Designing a minibinder against Shufflon protein B

The site on Shufflon protein B, from Enterobacteriaceae, poses a problem of mixed chemistry. Its strands and loops place hydrophobic leucine and isoleucine side chains among small polar serines and long, positively charged lysines and arginines. Covering such a surface displaces water from all of them, which is favorable for the hydrophobic groups and costly for the rest.

Target sequence: MKDVTDVHGAAEPIDFHEPDWHWPPCQSGSWKNAGKGDIEIVKVTASKLRWPGATATCPMGKKVIGGGAECSSGIGFIWLVRSIPVNNNAWYGYCDTTERIIGKITVHAICQ

Starting design, a helical minibinder of 81 residues: HNHGFSAEELAALIDRAYDVLERFDRQNPDADPGSEAGRAASRASQLLFDLETGDARDPARKFRELRRLLRQLERVLAAQQ

Here is the predicted structure of the unmutated complex.
């Protein structure tokens, strides 16, 4: 916990968030240079009895640089078992459950 | 009744949807999701989710659309007998 400020005047903020960190030295790039272009996020949803799966595919010419997936249902009891990149240009998600429920998966691919 | 269906009608449609979708999956384990029947099953699944979770804008339209898709899927199932 950071005491904020002490000599000063306290309570705040901070952004601890700047977490604190004694970050390693910035080596030379900026976020923009590291990103090298426009980030595009592709979102796909699918619903299916028990085991929804989906693939979010980046537009032609872009590569996947990250992603995620979320499983949901009306009662919970559904969970993510795969969230992985595929083919360097897509993100795949897959949900499992022990219940007879309709599940929904939402997959995001972060593309560049 | 504000939605154009009663709670009993919704419960019956939900039960029917689970039965039809389970039968469709059992009889069509390799269904092409881009086929007409595969798209119908996927859309019906999404509508069932929306209606069942209560996060449904325009629930009267979604109820009618789900009912229509279930009739379509039932015809597919009957033709596979």

Nothing here is measured in an assay: all structures and effects on binding are a model's predictions.

At the start, the binder meets the target with Y18, E22 and D25 on helix 1 and with S45, Q46, L48 and F49 on helix 2. Each round makes its changes to the running best, initially this design, and every change is in the binder.

Round 1. E22I+E52A removes two acids. Binder E22 rests on target L49 and forms salt bridges with target R50 and R100, while E52, on helix 2, only grazes target I102. Assessed for binding, the variant is predicted to bind far less strongly than the running best. The model finds no reliable placement for it. Losing the salt bridges is the likelier cause, although the two changes are not separated.

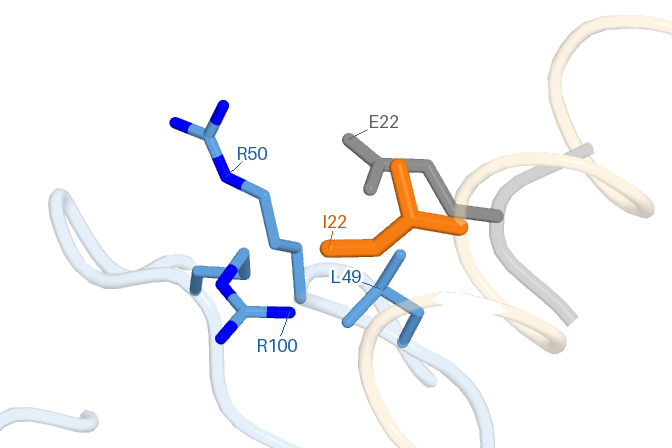
E22I is shown with the old side chain in gray, the new one in orange, and target L49, R50 and R100 in blue. Dashes in these pictures mark polar contacts in a single prediction; the discussion ignores those that don't recur across predictions.

Round 2. Y18L+E22A again removes the acid that pairs with the target's arginines. It also replaces binder Y18, which lies against target L49, R100, I101 and I102 and hydrogen-bonds to the I102 backbone. Following these changes, modelled binding is much weaker. L18 makes only a backbone hydrogen bond to target R100, A22 hardly reaches the target, and binder D25 loses its salt bridge to target K48. The shorter side chains seem to leave helix 1 poorly seated.

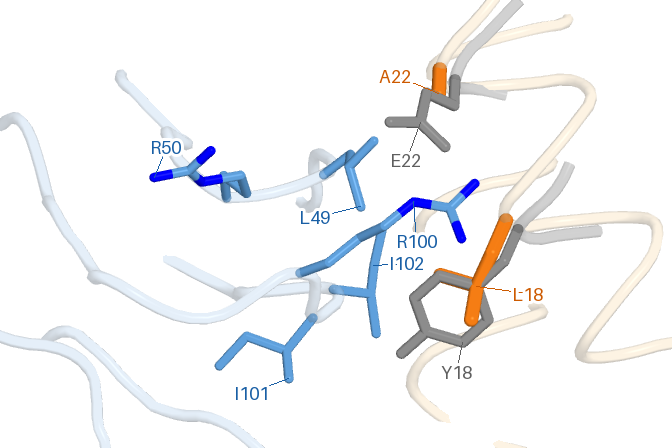
Y18L+E22A is shown beside target L49, R50, R100, I101 and I102.

Round 3. S45M puts a long, nonpolar side chain where a serine sits against target S47 and I102. The computed verdict is strongly detrimental. M45 keeps those contacts and adds target K48, but the bridge between that lysine and binder D25 disappears. Methionine may crowd the lysine away from its partner.

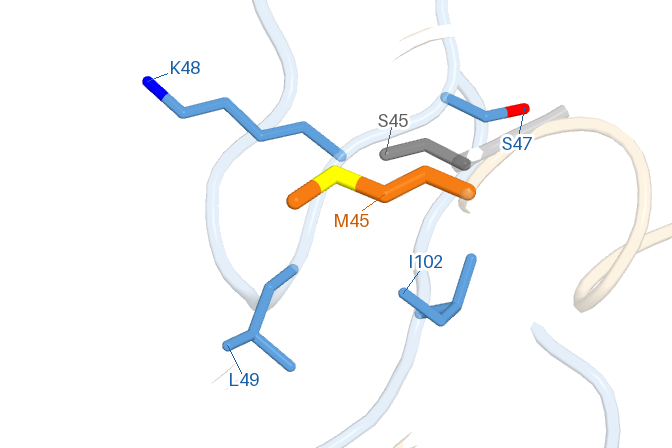
S45M is shown with target S47, K48, L49 and I102.

Round 4. S42A+S45N replaces two serines on helix 2: S42, which brushes target S47, and S45, which contacts target S47 and I102. Per the model, the pair probably boosts affinity, and it becomes the running best. A42 makes no lasting contact, whereas N45 keeps the serine's neighbors, adds target K48 and hydrogen-bonds to the backbone of target L49. Binder F49 also shifts from target S72 and S73 toward S47. An amide able to reach the strand's backbone is a plausible reason, though neither change is tested alone.

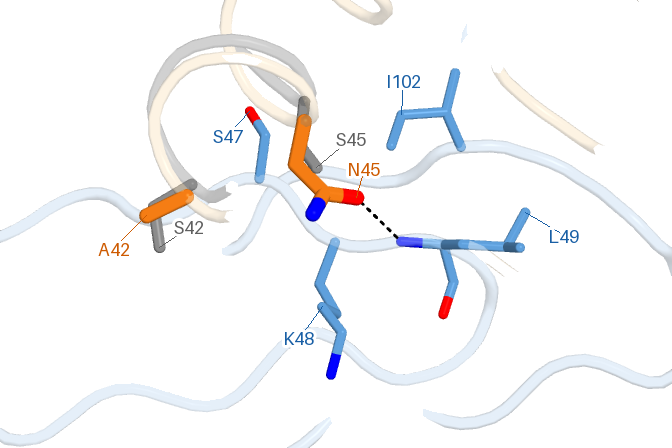
S42A+S45N appears with target S47, K48, L49 and I102.

Round 5. E22Y+Q46R puts a ring in place of the acid bridging target R50 and R100, and a positive charge in place of binder Q46, which by now only skims target S47. The changes leave a far weaker predicted binder, with no dependable bound structure. Removing an acid and adding a base could both hurt against this positively charged surface.

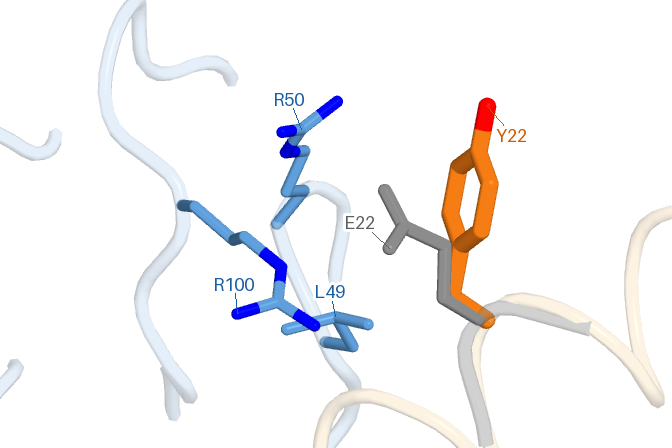
E22Y, laid onto the earlier design's pose, is shown with target L49, R50 and R100.

Round 6. Y18M+D25F exchanges the tyrosine bonded to the target I102 backbone and the aspartate paired with target K48 for nonpolar residues. In the prediction, the binder bearing them underperforms the running best by a wide margin. Its position on the target is uncertain. Neither new side chain can reproduce the polar interaction it replaces, which may explain the loss.

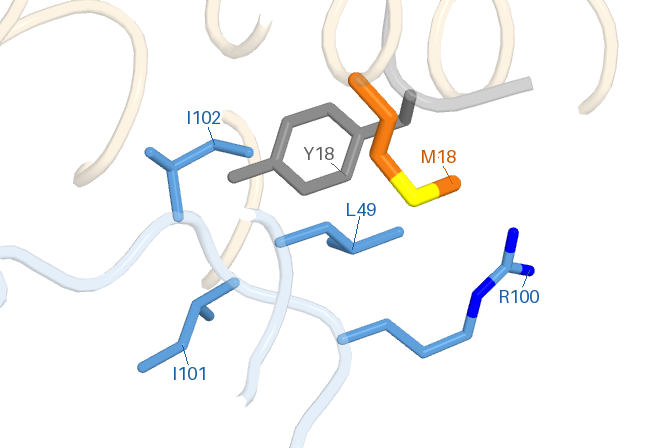
Y18M is shown among target L49, R100, I101 and I102.

Round 7. N45E+E52Q moves an acid along helix 2. Binder N45 holds the hydrogen bond to the target L49 backbone, and E52 lies at the fringe of target I102. On assessment, the variant is expected to bind far less strongly than the running best. E45 gains a salt bridge to target K48 but loses the backbone bond, and binder F49 slips back from target S47 to S72 and S73. The new charge pair apparently cannot make up for what is lost.

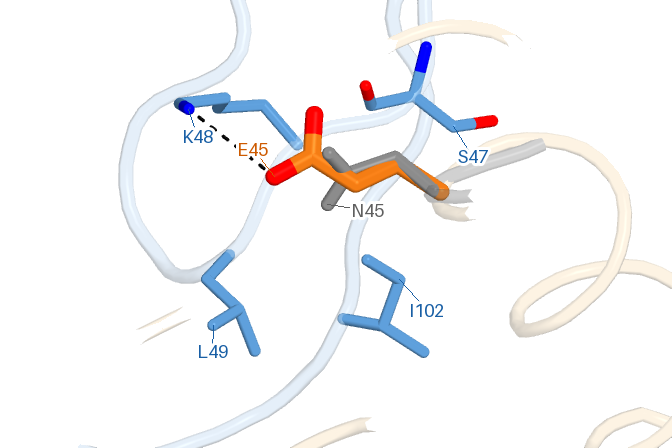
N45E is shown with target S47, K48, L49 and I102, the old binder laid onto the new pose.

Round 8. N45L replaces the amide that touches target S47, K48 and I102 and bonds to the L49 backbone with a hydrocarbon of similar size. Following this change, the binder is predicted to bind much more weakly, and no clear docking arrangement emerges. This suggests that position 45 depends on hydrogen bonding more than on filling space.

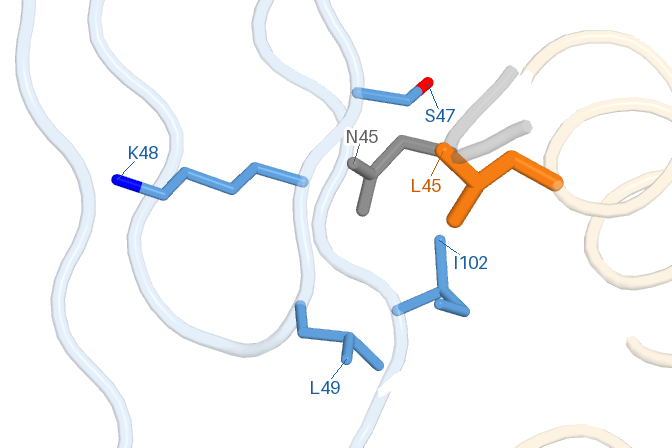
N45L is drawn beside target S47, K48, L49 and I102.

Round 9. E52Y places an aromatic ring where the glutamate makes only glancing contact with target I102. The model's verdict is detrimental. Y52 does settle against I102, so the contacts do not explain the result. Giving up a negative charge near a basic site is one possible cost.

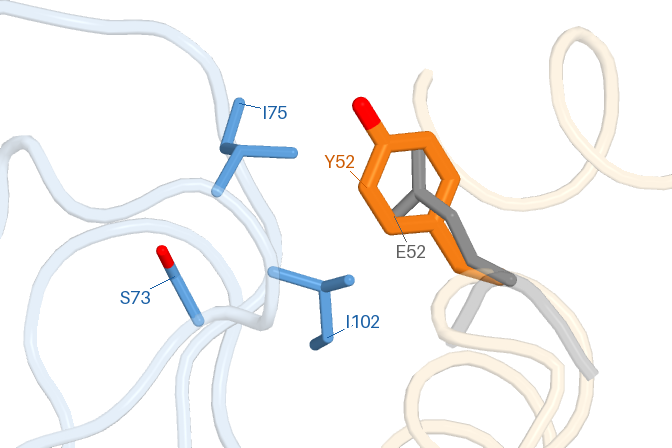
E52Y is shown near target S73, I75 and I102.

Round 10. Y18H+E52H substitutes histidine for both the tyrosine nestled among target L49, R100, I101 and I102 and the glutamate at the edge of I102. Per the model, this probably lowers affinity sharply. The complex is too uncertain to yield contacts. Histidine may be too short to supply tyrosine's packing and backbone bond, and the lost acid may add to the cost.

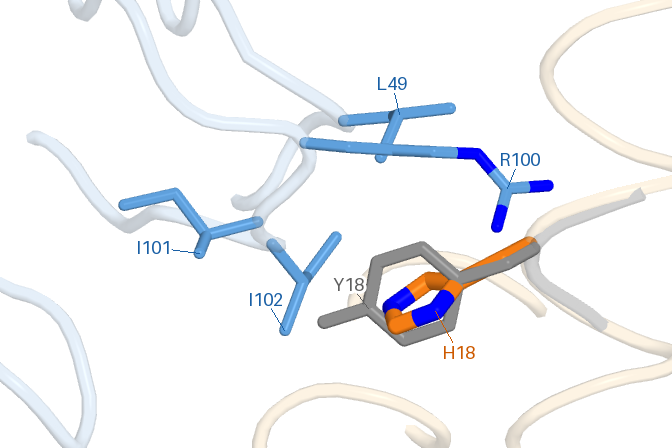
Y18H, laid onto the earlier design's pose, appears with target L49, R100, I101 and I102.

Round 11. D25N+R61A neutralizes the aspartate paired with target K48 and trims binder R61, a helix 3 residue with no persistent target contact. The changes leave a much weaker binder in the model. N25 merely brushes target K48 and L49, A61 stays out of the interface, and binder F49 loses contact with target S47. Since asparagine nearly matches aspartate in shape, the missing charge is the likely cause, though R61A may contribute.

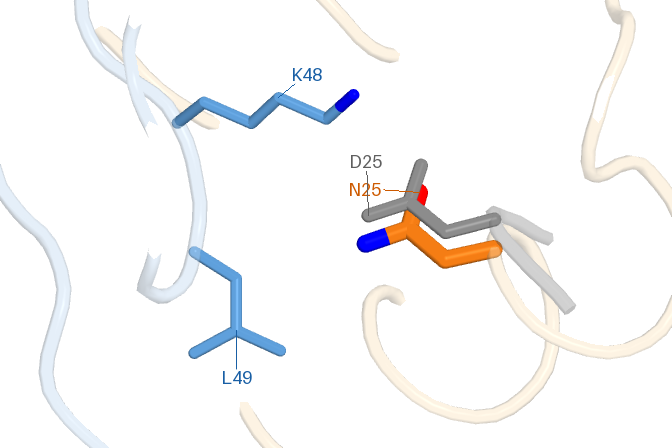
D25N is shown with target K48 and L49.

Round 12. D25W alone replaces the acidic partner of target K48 with a large indole ring. The binder bearing it falls far short of the running best in predicted binding and cannot be placed with confidence. Tryptophan cannot form the salt bridge, and its bulk may also obstruct the approach of helix 1.

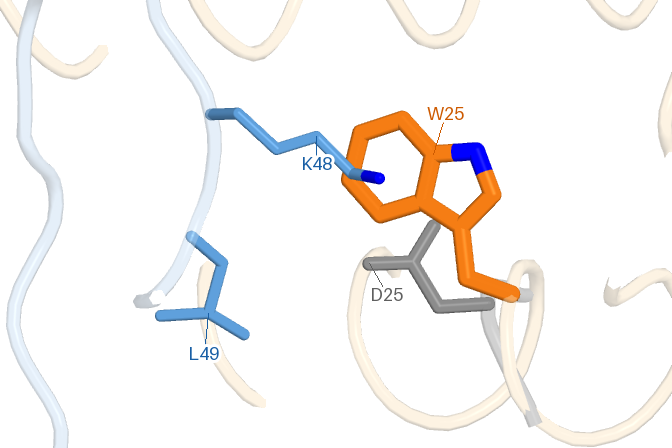
D25W, laid onto the earlier design's pose, is shown with target K48 and L49.

Round 13. Q46E turns the glutamine that skims target S47 into an acid of almost the same shape. Assessed for binding, the variant is predicted to bind more strongly than the running best, and the change is carried forward. E46 still only skims S47, so no new contact accounts for the gain. Longer-range attraction to the site's lysines and arginines is a reasonable guess.

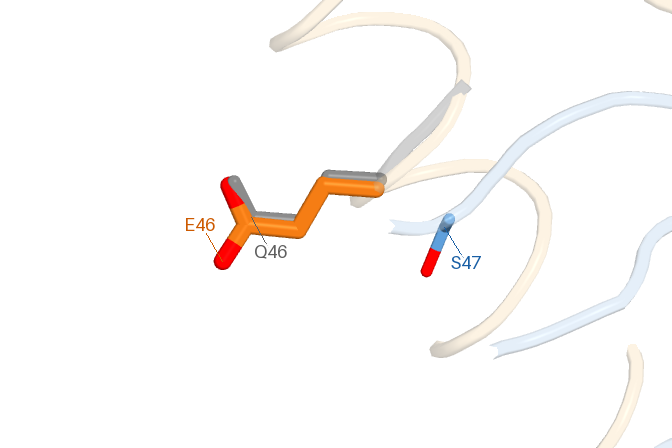
Q46E is shown beside target S47.

Round 14. D25E+E46H lengthens the acid bridging target K48 and replaces the newly added acid near target S47. Following these changes, computed binding is far weaker. E25 touches K48 without forming a salt bridge, and H46 remains marginal at S47. The bridge seems to need aspartate's geometry as well as its charge, though removing the acid at position 46 probably matters too.

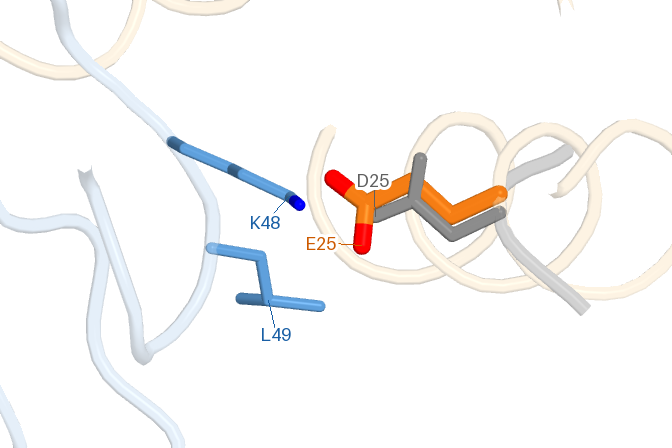
D25E is drawn with target K48 and L49.

Round 15. L48K puts a charged side chain in place of the binder leucine that leans on target I102. The predicted verdict is strongly detrimental, and no trustworthy bound structure results. Lysine would probably have to bury its charge against a hydrocarbon, on a surface that is already positive.

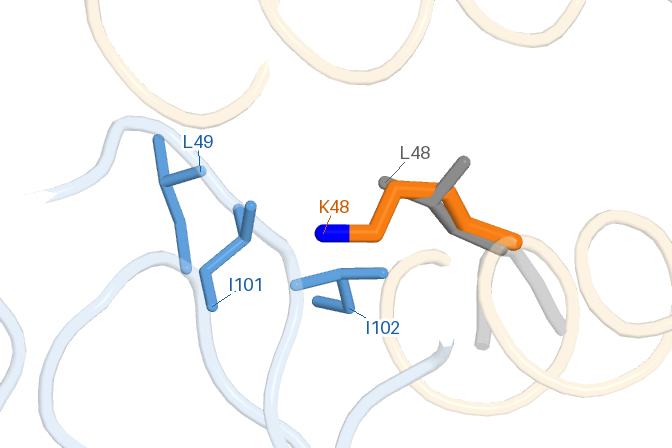
L48K, laid onto the earlier design's pose, is shown with target L49, I101 and I102.

Round 16. L48P replaces the same leucine, the helix 2 neighbor of target I102, with proline. Per the model, this probably lowers affinity greatly. The variant has no well-defined position on the target. Proline offers less hydrophobic reach and lacks the backbone NH that a helix uses, so it may both remove the contact and distort helix 2.

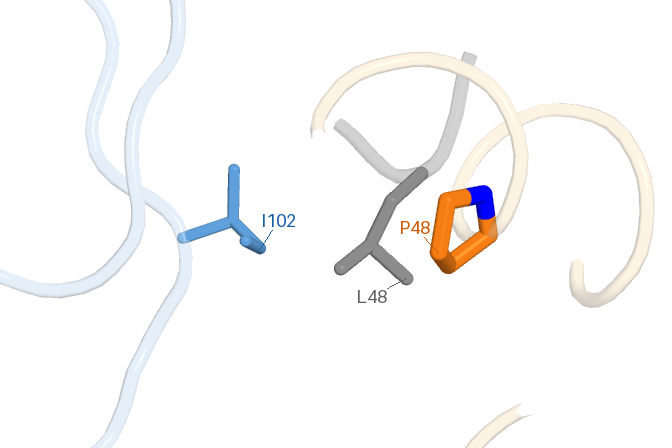
L48P is shown next to target I102.

Round 17. A41D+F49Y adds an acid at binder A41, which has no stable target contact, and a hydroxyl to binder F49, which now lies on target I102, G103 and K104. These helix 2 changes leave a stronger predicted binder, which becomes the running best. D41 forms a salt bridge with target K48, alongside that of binder D25. Y49 keeps the ring's contacts and also reaches target S47. Either addition, or both, could account for the gain.

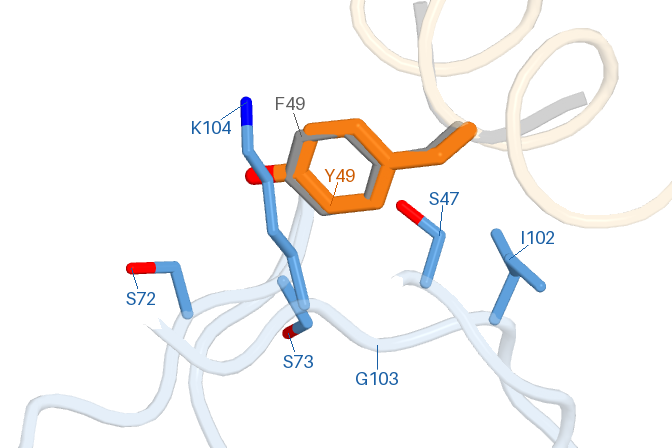
F49Y is shown with target S47, S72, S73, I102, G103 and K104.

Round 18. E22W+N45L replaces the glutamate that now rests on target L49 and bridges R100, along with the asparagine bonded to the target L49 backbone. The binder bearing both is predicted to underperform the running best by a large margin, and the model cannot settle on a complex. N45L is already damaging alone in round 8, so the share due to tryptophan is unknown.

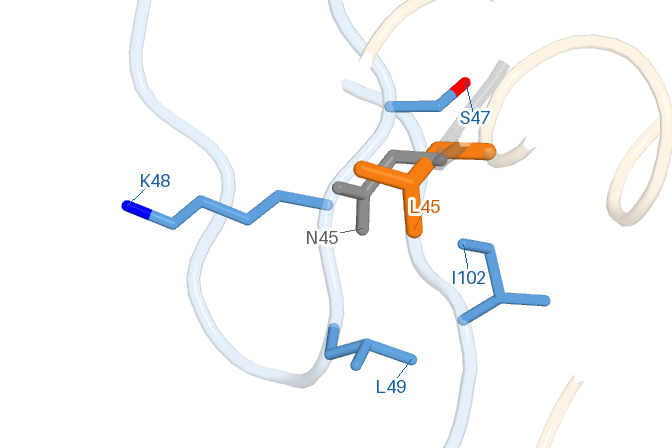
N45L appears with target S47, K48, L49 and I102.

The best design overall comes from round 17 and carries A41D+S42A+S45N+Q46E+F49Y. It is predicted to bind far better than the starting design, and its interface is modelled with confidence.

Final sequence: HNHGFSAEELAALIDRAYDVLERFDRQNPDADPGSEAGRADARANELLYDLETGDARDPARKFRELRRLLRQLERVLAAQQ

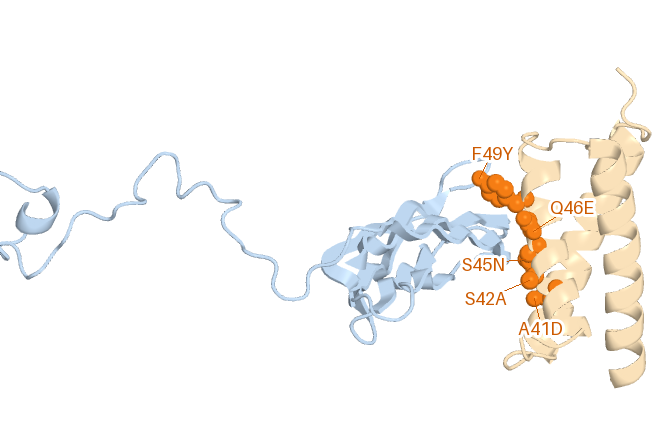
The whole final complex is shown with the target in pale blue, the binder in pale orange and the side chains that differ from the start as orange spheres.

The predictions favor a binder that covers target L49 and I102, hydrogen-bonds to their backbones and offers acids to the surrounding positive charges. On binder helix 1, this means tyrosine at 18 for packing and the I102 backbone bond, glutamate at 22 for target R100, and aspartate at 25 for target K48. On helix 2, it means asparagine at 45 for the target L49 backbone, leucine at 48 against target I102, and an aromatic ring at 49 across target I102, G103 and K104. Tyrosine at 49 is favored together with aspartate at 41, a further partner for target K48. Glutamate at 46 helps despite making little contact.

The predictions disfavor variants that remove the helix 1 acids, replace the tyrosine at 18, put a nonpolar side chain at 45, or put lysine or proline at binder position 48. An added contact is not enough in itself: the variants carrying M45, E45 and Y52 each gain one, yet all are predicted to bind more weakly. The favored changes add to the interface while preserving its backbone hydrogen bonds and its salt bridges to target K48 and R100.